# Fitting a nanobody to nuclear transport factor 2

A surface that mixes polar and hydrophobic groups poses a chemical problem: a binder gains by covering the hydrophobic ones, but must compensate any polar group that it strips of water. This site on fungal nuclear transport factor 2 is such a surface, with glutamines, an aspartate and aromatic rings spread across helices and a neighbouring strand.

The target sequence is: MDPNSAAAQVAQQFSDFYYQSFDNNRTALNNLYRPTSVMTFETGKFTGAEIIEKLSTLPFNKVQHKITTVDAHIIDPATQTLLVMVTGQLLVDDEQNPQYFAQSFVLVKEETSGSYYISHDLFRLNYS

The starting binder, a nanobody (VHH), is: EVQLVESGGGLVQAGGSLRLSCVASGIISQFSRMAWYRQPPGNERDWVATIRGGDTNYADSVKGRFTVSRDNAKNTLYLQMNSLEPEDTATYYCWDDFRNIWGQGTLVTVSS

Backbone model:
């Protein structure tokens, strides 16, 4: 993927917005998901309204994400559907050691609004 | 390189309306924070309005009179200015936070 392509630009803008919202105003993420959205969060699977419920009930008071890489592929040029892959680190509460994570998204563009929503979301901590 | 080009400025009587446009040569998505600033003659740039996602924020001096919006399909940011006052006379600039770039500005003159 050319880093100057439209897909790469959207993926970077999305990733910045997503994790800033996650860290500072998590309820803003609800607007990115739809009733048909599917999220795998570690070993759990969540759909629709369950997604925001899961994210809102995570057992920490504060979190800070640091993005390391963002990659994007155009899955379907006709619909402008994007696959986004993010790797990075996160710190939970006052913990001294960051955890590594990888997260993938499928972003679907709504034609009437020109806005993207998250169709699929896969999140994993990388333990080793 | 991405460029921002403002248009829609001009001379208007107090109480009138203008709509400014800012066209980006690169992608601006709902995830980009974009803003309008204005520079009155002989003064510094002042913040006017910001948009990111569905959230908009306005300076107190323009709240209720100005509306910022964007059309992601056209890579265009808008500023609808109603009930214009002579104090709104300024060069209006579009700003893209993601790239930290400015347009060249469009002059708005509000006559009494």
């Amino acid at each position: 993927m050319d880093p100057n392509s439209a897909a790469a630009q959207v993926a970077q803008q999305f990733s910045d917005f997503y994790y800033q919202s996650f860290d500072n105003n998590r309820t803003a993420l609800n607007n990115l998901y739809r009733p048909t959205s599917v999220m795998t969060f570690e070993t759990g699977k969540f759909t629709g309204a369950e997604i925001i419920e899961k994210l809102s009930t995570l057992p920490f008071n504060k979190v800070q994400h640091k993005i390391t890489t963002v990659d994007a592929h155009i899955i379907d040029p006709a619909t402008q559907t994007l696959l986004v892959m993010v790797t990075g680190q996160l710190l939970v509460d006052d913990e001294q050691n960051p955890q590594y994570f990888a997260q993938s998204f499928v972003l679907v563009k709504e034609e009437t609004s020109g806005s993207y929503y998250i169709s699929h979301d896969l999140f994993r901590l990388n333990y080793s | 390189e991405v460029q921002l080009v403002e248009s829609g400025g001009g001379l208007v009587q107090a109480g009138g309306s203008l709509r400014l446009s800012c066209v980006a040569s690169g992608i601006i998505s709902q995830f980009s924070r974009m803003a309008w600033y204005r520079q009155p003659p002989g003064n510094e740039r002042d913040w006017v309005a910001t948009i990111r996602g569905g959230d908009t924020n306005y300076a107190d001096s323009v709240k209720g009179r100005f509306t910022v919006s964007r059309d992601n399909a056209k890579n265009t940011l808008y500023l609808q200015m109603n009930s214009l006052e002579p104090e709104d006379t300024a060069t209006y600039y579009c700003w893209d936070d993601f790239r930290n770039i400015w347009g060249q500005g469009t002059l708005v003159t509000v006559s009494s």

All structures here are computer models, and the effects on binding are predicted from them rather than measured. Each round makes one mutation in the template, meaning the best design so far. Numbering runs sequentially along each chain, not by an antibody scheme, and CDR1, CDR2 and CDR3 are the binder's variable loops.

## CDR1 between helix and strand

Round 1 makes F31G in CDR1. The binder's Phe31 lies among the target's helical residues Gln13, Phe14, Phe17 and Leu32 and its strand residue Tyr116. Set against the template, the variant is predicted to bind far more weakly. No reliable bound arrangement emerges, probably because glycine leaves this largely hydrophobic pocket empty and also loosens the loop. Phe31 stays.

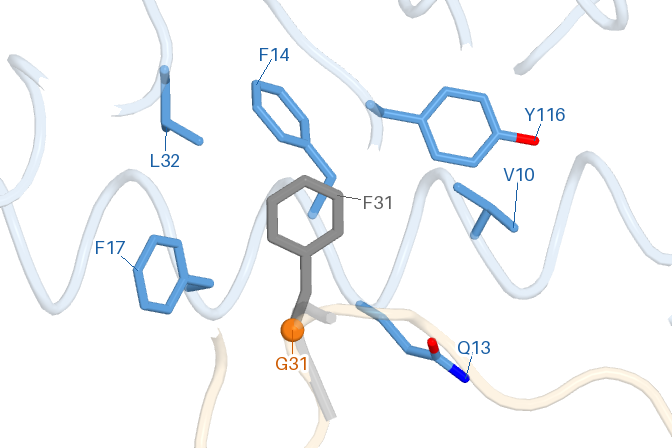
F31G laid onto the template's pose, with the old side chain in gray, the new residue in orange, and target residues including Phe14, Phe17 and Tyr116 in blue. Throughout, dashed lines are the polar contacts of just the one model drawn; some don't hold up in repeat predictions, and the text doesn't count them.

Round 2 tests Q30T. The binder's Gln30 rests against target Ser115 and hydrogen-bonds to the backbone of target Tyr116. With threonine in place, the binder is expected to hold the target much more loosely, so the template is unchanged. The variant cannot be placed with confidence, and its short, branched side chain may be unable to reach the strand.

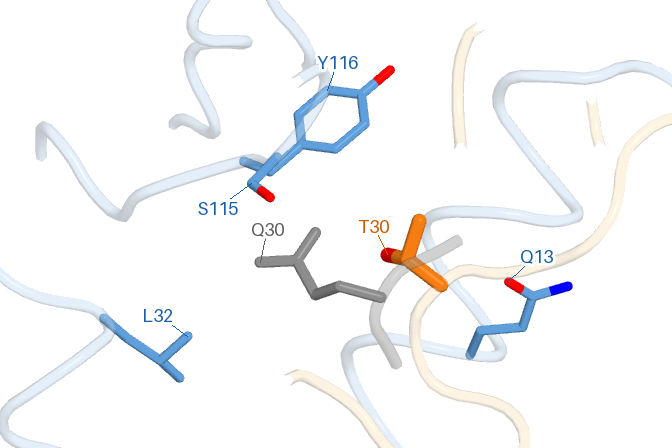
Q30T laid onto the template's pose, near target Gln13, Leu32, Ser115 and Tyr116.

## CDR3 along the helix

Round 3 makes R99N, replacing a CDR3 arginine that hydrogen-bonds to target Gln9. Introduced into this binder, the mutation is a predicted improvement, and it enters the template. Asn99 only grazes Gln9, while the binder's framework residue Asn72 gains contact with target Gly114. A smaller side chain may let the nanobody settle differently, although the local contacts do not explain the gain.

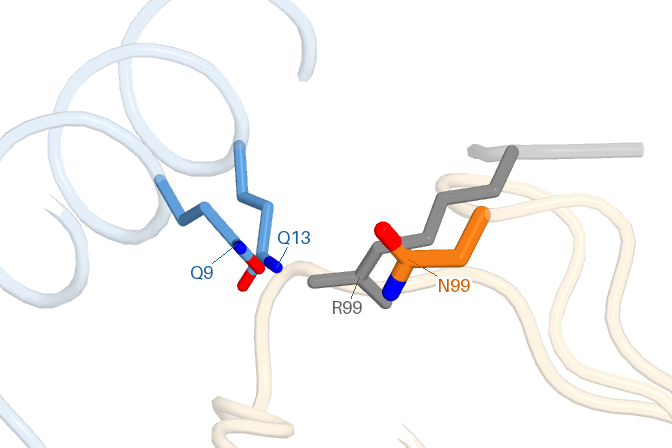
R99N beside target Gln9 and Gln13.

Round 4 tries F98L in CDR3, where the template's Phe98 lies against target Gln9, Gln12 and Gln13. Computed affinity worsens sharply, and Phe98 is retained. The leucine variant has no dependable pose. A flat ring can cover glutamine side chains broadly, which a branched aliphatic group probably does less well.

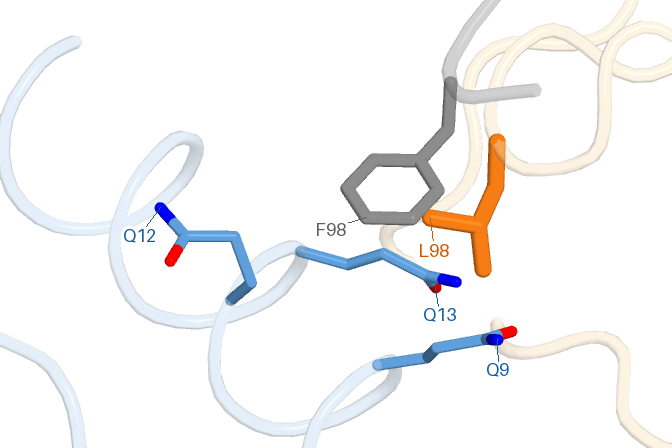
F98L with target Gln9, Gln12 and Gln13.

Round 5 replaces the same ring, on the same glutamines, with a small amide. This mutation, F98N, is predicted to worsen binding greatly and is dropped. The modelled complex is again uncertain. Asparagine could in principle hydrogen-bond to glutamine, but that seems a poor exchange for the ring's packing surface.

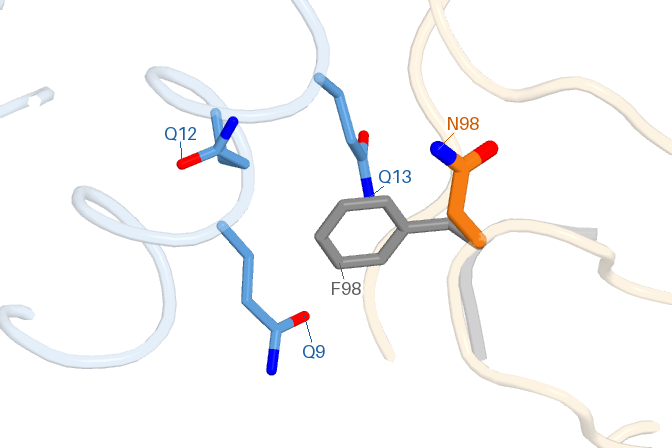
F98N with target Gln9, Gln12 and Gln13.

## CDR1 and CDR2 around target Gln13 and Phe17

Round 6 makes S32E in CDR1. The binder's Ser32, hydrogen-bonded to target Gln13 in the starting model, only brushes it in the present template. For the modelled complex, this is a strongly affinity-reducing change, and serine stays. No convincing pose is found, perhaps because a long, charged side chain is hard to accommodate so close to the helix.

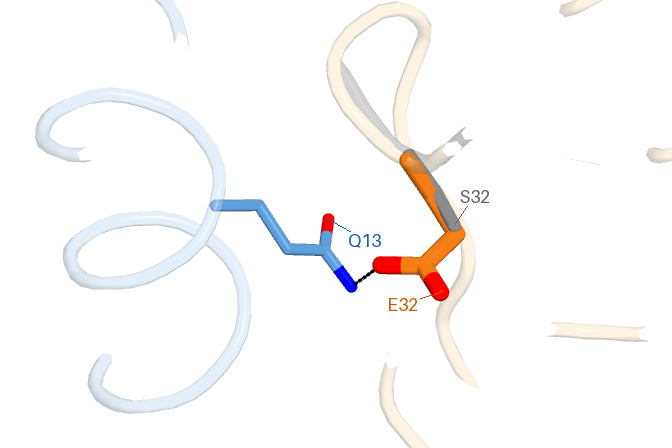
S32E next to target Gln13.

Round 7 tests F31D, removing the binder's ring from among target Gln13, Phe14, Phe17, Leu32 and Tyr116. Compared with the template, the variant binds far more weakly in the prediction and is set aside. Its position on the target is unresolved. Aspartate probably both forfeits the ring's packing and carries the cost of burying a charge among hydrophobic groups.

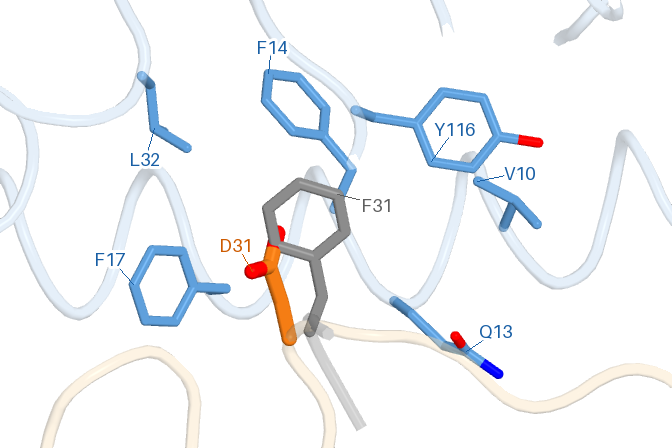
F31D laid onto the template's pose, among target residues including Phe14, Phe17, Leu32 and Tyr116.

Round 8 makes F31Y, adding a hydroxyl to the ring that occupies this same pocket. Once tyrosine is present, the binder is predicted to grip the target much more loosely, so Phe31 remains. The model offers no trustworthy placement. Aromatic character alone appears insufficient, and the pocket may lack either room or a hydrogen-bond partner for the hydroxyl.

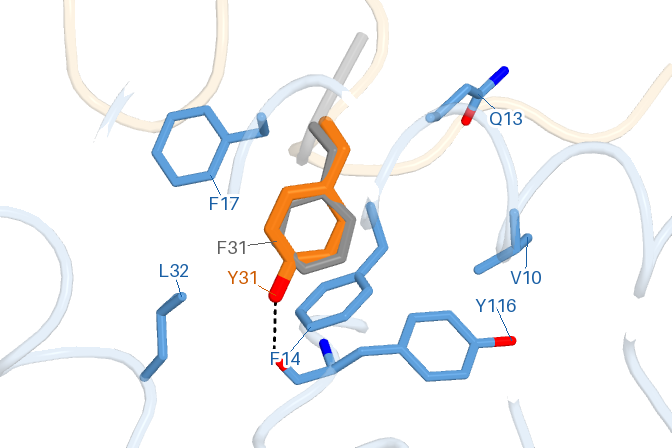
F31Y among target Val10, Gln13, Phe14, Phe17, Leu32 and Tyr116.

Round 9 turns to CDR2 with R52K. The binder's Arg52 leans on target Phe17 and hydrogen-bonds to target Gln20. In this binder, lysine is a predicted setback, and arginine is kept. The variant's binding geometry is uncertain. Since both residues are positive, the difference plausibly lies in arginine's flat guanidinium group, which can lie against a ring while donating hydrogen bonds.

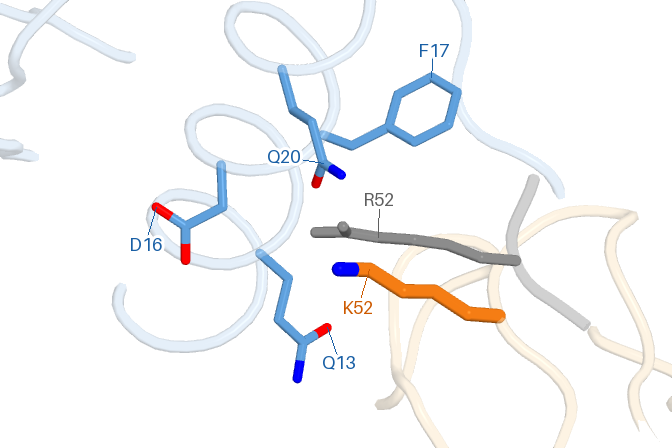
R52K with target Gln13, Asp16, Phe17 and Gln20.

Round 10 makes S29T in CDR1, where the binder's Ser29 forms backbone and side-chain hydrogen bonds with target Gln13. Predicted affinity improves, and the template becomes S29T+R99N. Thr29 preserves those bonds and adds packing against target Val10 and Tyr116, so its extra methyl group probably fills spare hydrophobic space.

Elsewhere, binder Ile27 regains packing against target Gln9 and binder Arg52 forms a salt bridge with target Asp16, while binder Gln30 loses packing against Tyr116. The benefit may therefore be spread beyond the mutated position.

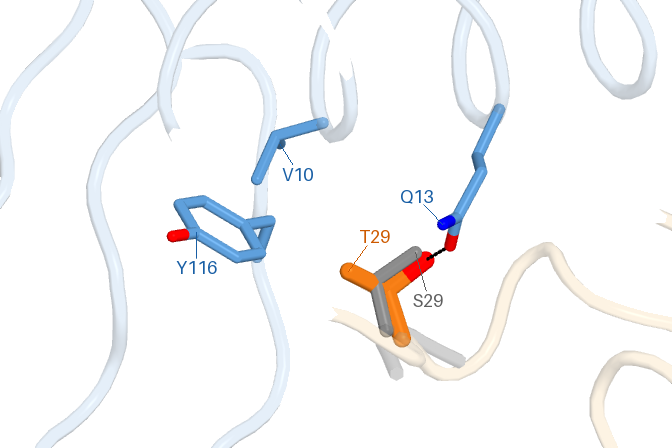
S29T with target Val10, Gln13 and Tyr116.

## Positions 100 and 98 of CDR3

Round 11 concerns the binder's Asn100, which has no persistent contact with the target. Consider N100K, which is predicted to leave binding about where it was. Lysine likewise finds no lasting partner, so the added charge probably stays in solvent. The template keeps Asn100.

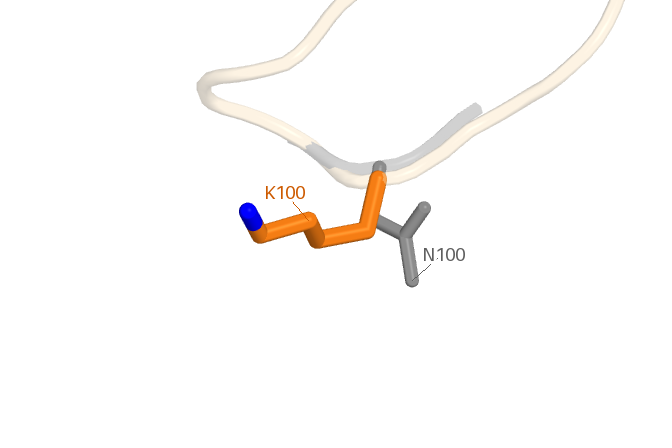
N100K, with no target residue close enough to be drawn.

Round 12 tests F98Y, with the binder's Phe98 now resting on target Gln12 and Gln13. For the complex, this is computed to be an affinity-reducing change, and it is not kept. Tyr98 touches the same glutamines, but the salt bridge from binder Arg52 to target Asp16 disappears. Retaining a ring may explain why the penalty is milder than for leucine or asparagine, while the hydroxyl may disturb the polar groups around Asp16.

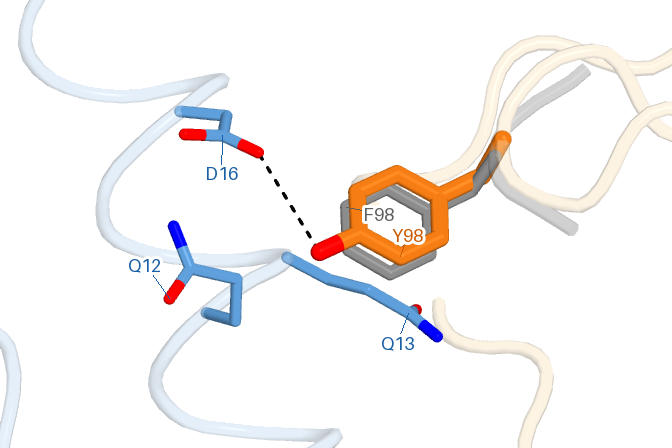
F98Y with target Gln12, Gln13 and Asp16.

## Positions 30 to 32 of CDR1

Round 13 makes Q30L, replacing the binder's glutamine that contacts target Ser115 and bonds to the backbone of target Tyr116. Relative to the template, the variant is expected to bind far more weakly and is discarded. It adopts no well-defined pose. Leucine has comparable bulk but no amide, which suggests that the hydrogen bond matters.

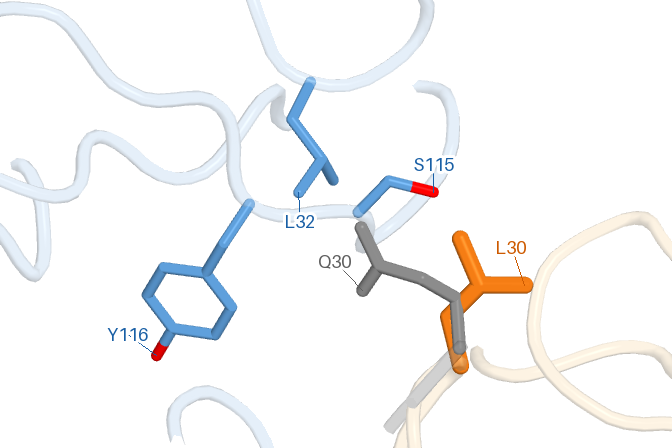
Q30L near target Leu32, Ser115 and Tyr116.

Round 14 tries F31L, putting an aliphatic group where the binder's ring meets target Gln13, Phe14, Phe17, Leu32 and Tyr116. With leucine installed, the modelled binder holds the target far more loosely, and the template stands. The complex cannot be modelled with confidence. Taken with glycine, aspartate and tyrosine, this suggests that the pocket selects for phenylalanine's size and shape as well as its hydrophobicity.

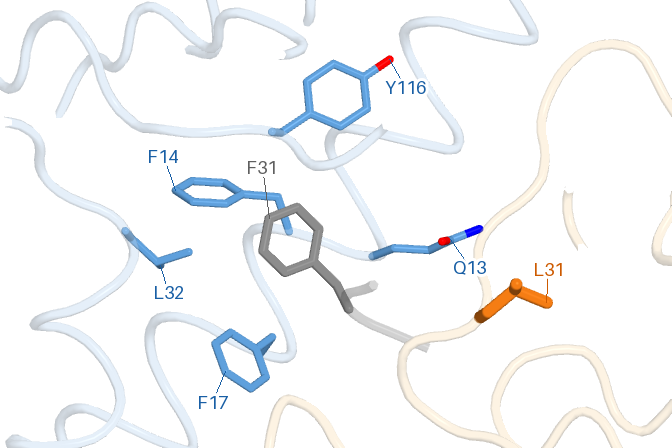
F31L laid onto the template's pose, among target Gln13, Phe14, Phe17, Leu32 and Tyr116.

Round 15 makes Q30S, exchanging the binder's amide at target Ser115 and Tyr116 for a small hydroxyl-bearing side chain. Introduced here, the mutation is a large predicted setback, so Gln30 stays. Ser30 makes no stable contact, and binder Thr29 loses its packing against Tyr116. Serine, threonine and leucine together imply that this position needs both reach and hydrogen bonding.

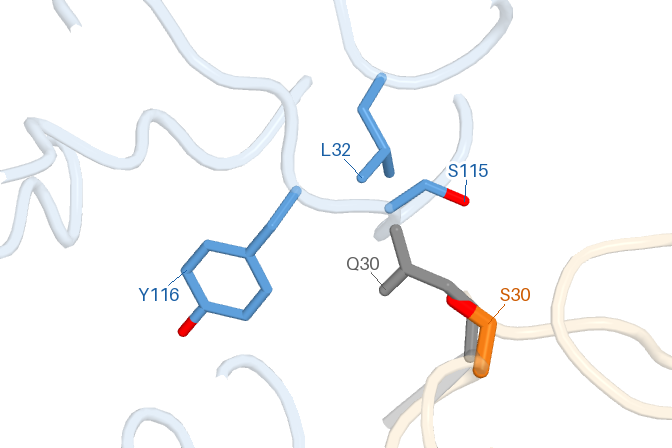
Q30S near target Leu32, Ser115 and Tyr116.

Round 16 tests S32V, at the binder's serine that lightly touches target Gln13. Computed affinity for the target improves, and the mutation joins the template. Val32 packs against Gln13, and binder Phe98 gains contact with target Asp16. Compact, uncharged valine probably fills a small gap that serine leaves open and glutamate suits poorly.

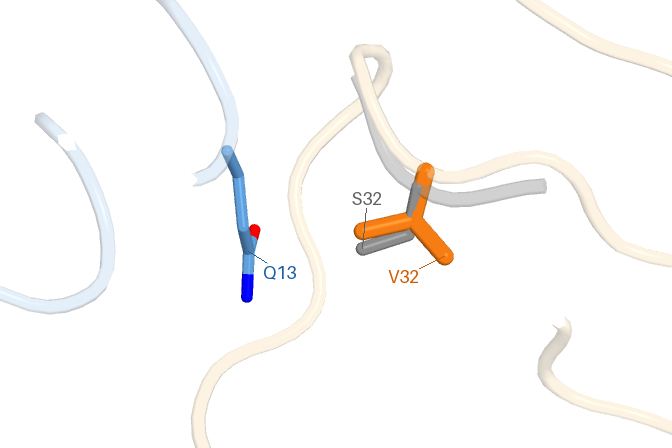
S32V next to target Gln13.

## The assembled interface

The best design overall is S29T+S32V+R99N. It is predicted to bind far better than the starting nanobody, and its interface is modelled with confidence.

Its sequence is: EVQLVESGGGLVQAGGSLRLSCVASGIITQFVRMAWYRQPPGNERDWVATIRGGDTNYADSVKGRFTVSRDNAKNTLYLQMNSLEPEDTATYYCWDDFNNIWGQGTLVTVSS

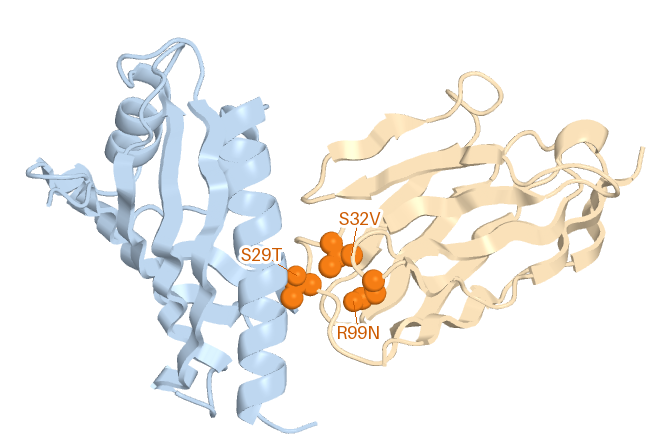
The whole final complex, with the target in pale blue, the binder in pale orange and the side chains of S29T+S32V+R99N as orange spheres.

The predictions favor a binder anchored through CDR1. Position 31 calls for phenylalanine in the pocket lined by target Phe14, Phe17, Leu32 and Tyr116, and position 30 for glutamine reaching the strand backbone. On either side, small branched residues are preferred: threonine at 29 adds packing while keeping its bonds to target Gln13, and valine at 32 fits against that same glutamine.

Beyond CDR1, the models favor phenylalanine at binder position 98, lying along the helix, and arginine at 52, engaging target Asp16, Phe17 and Gln20. Asparagine is preferred to arginine at binder position 99 for unclear reasons, while 100 tolerates lysine. The changes to avoid, by these predictions, are shortening or removing the amide side chain at 30, placing an acid at 31 or 32, swapping arginine for lysine at 52, and either removing or hydroxylating the rings at 31 and 98.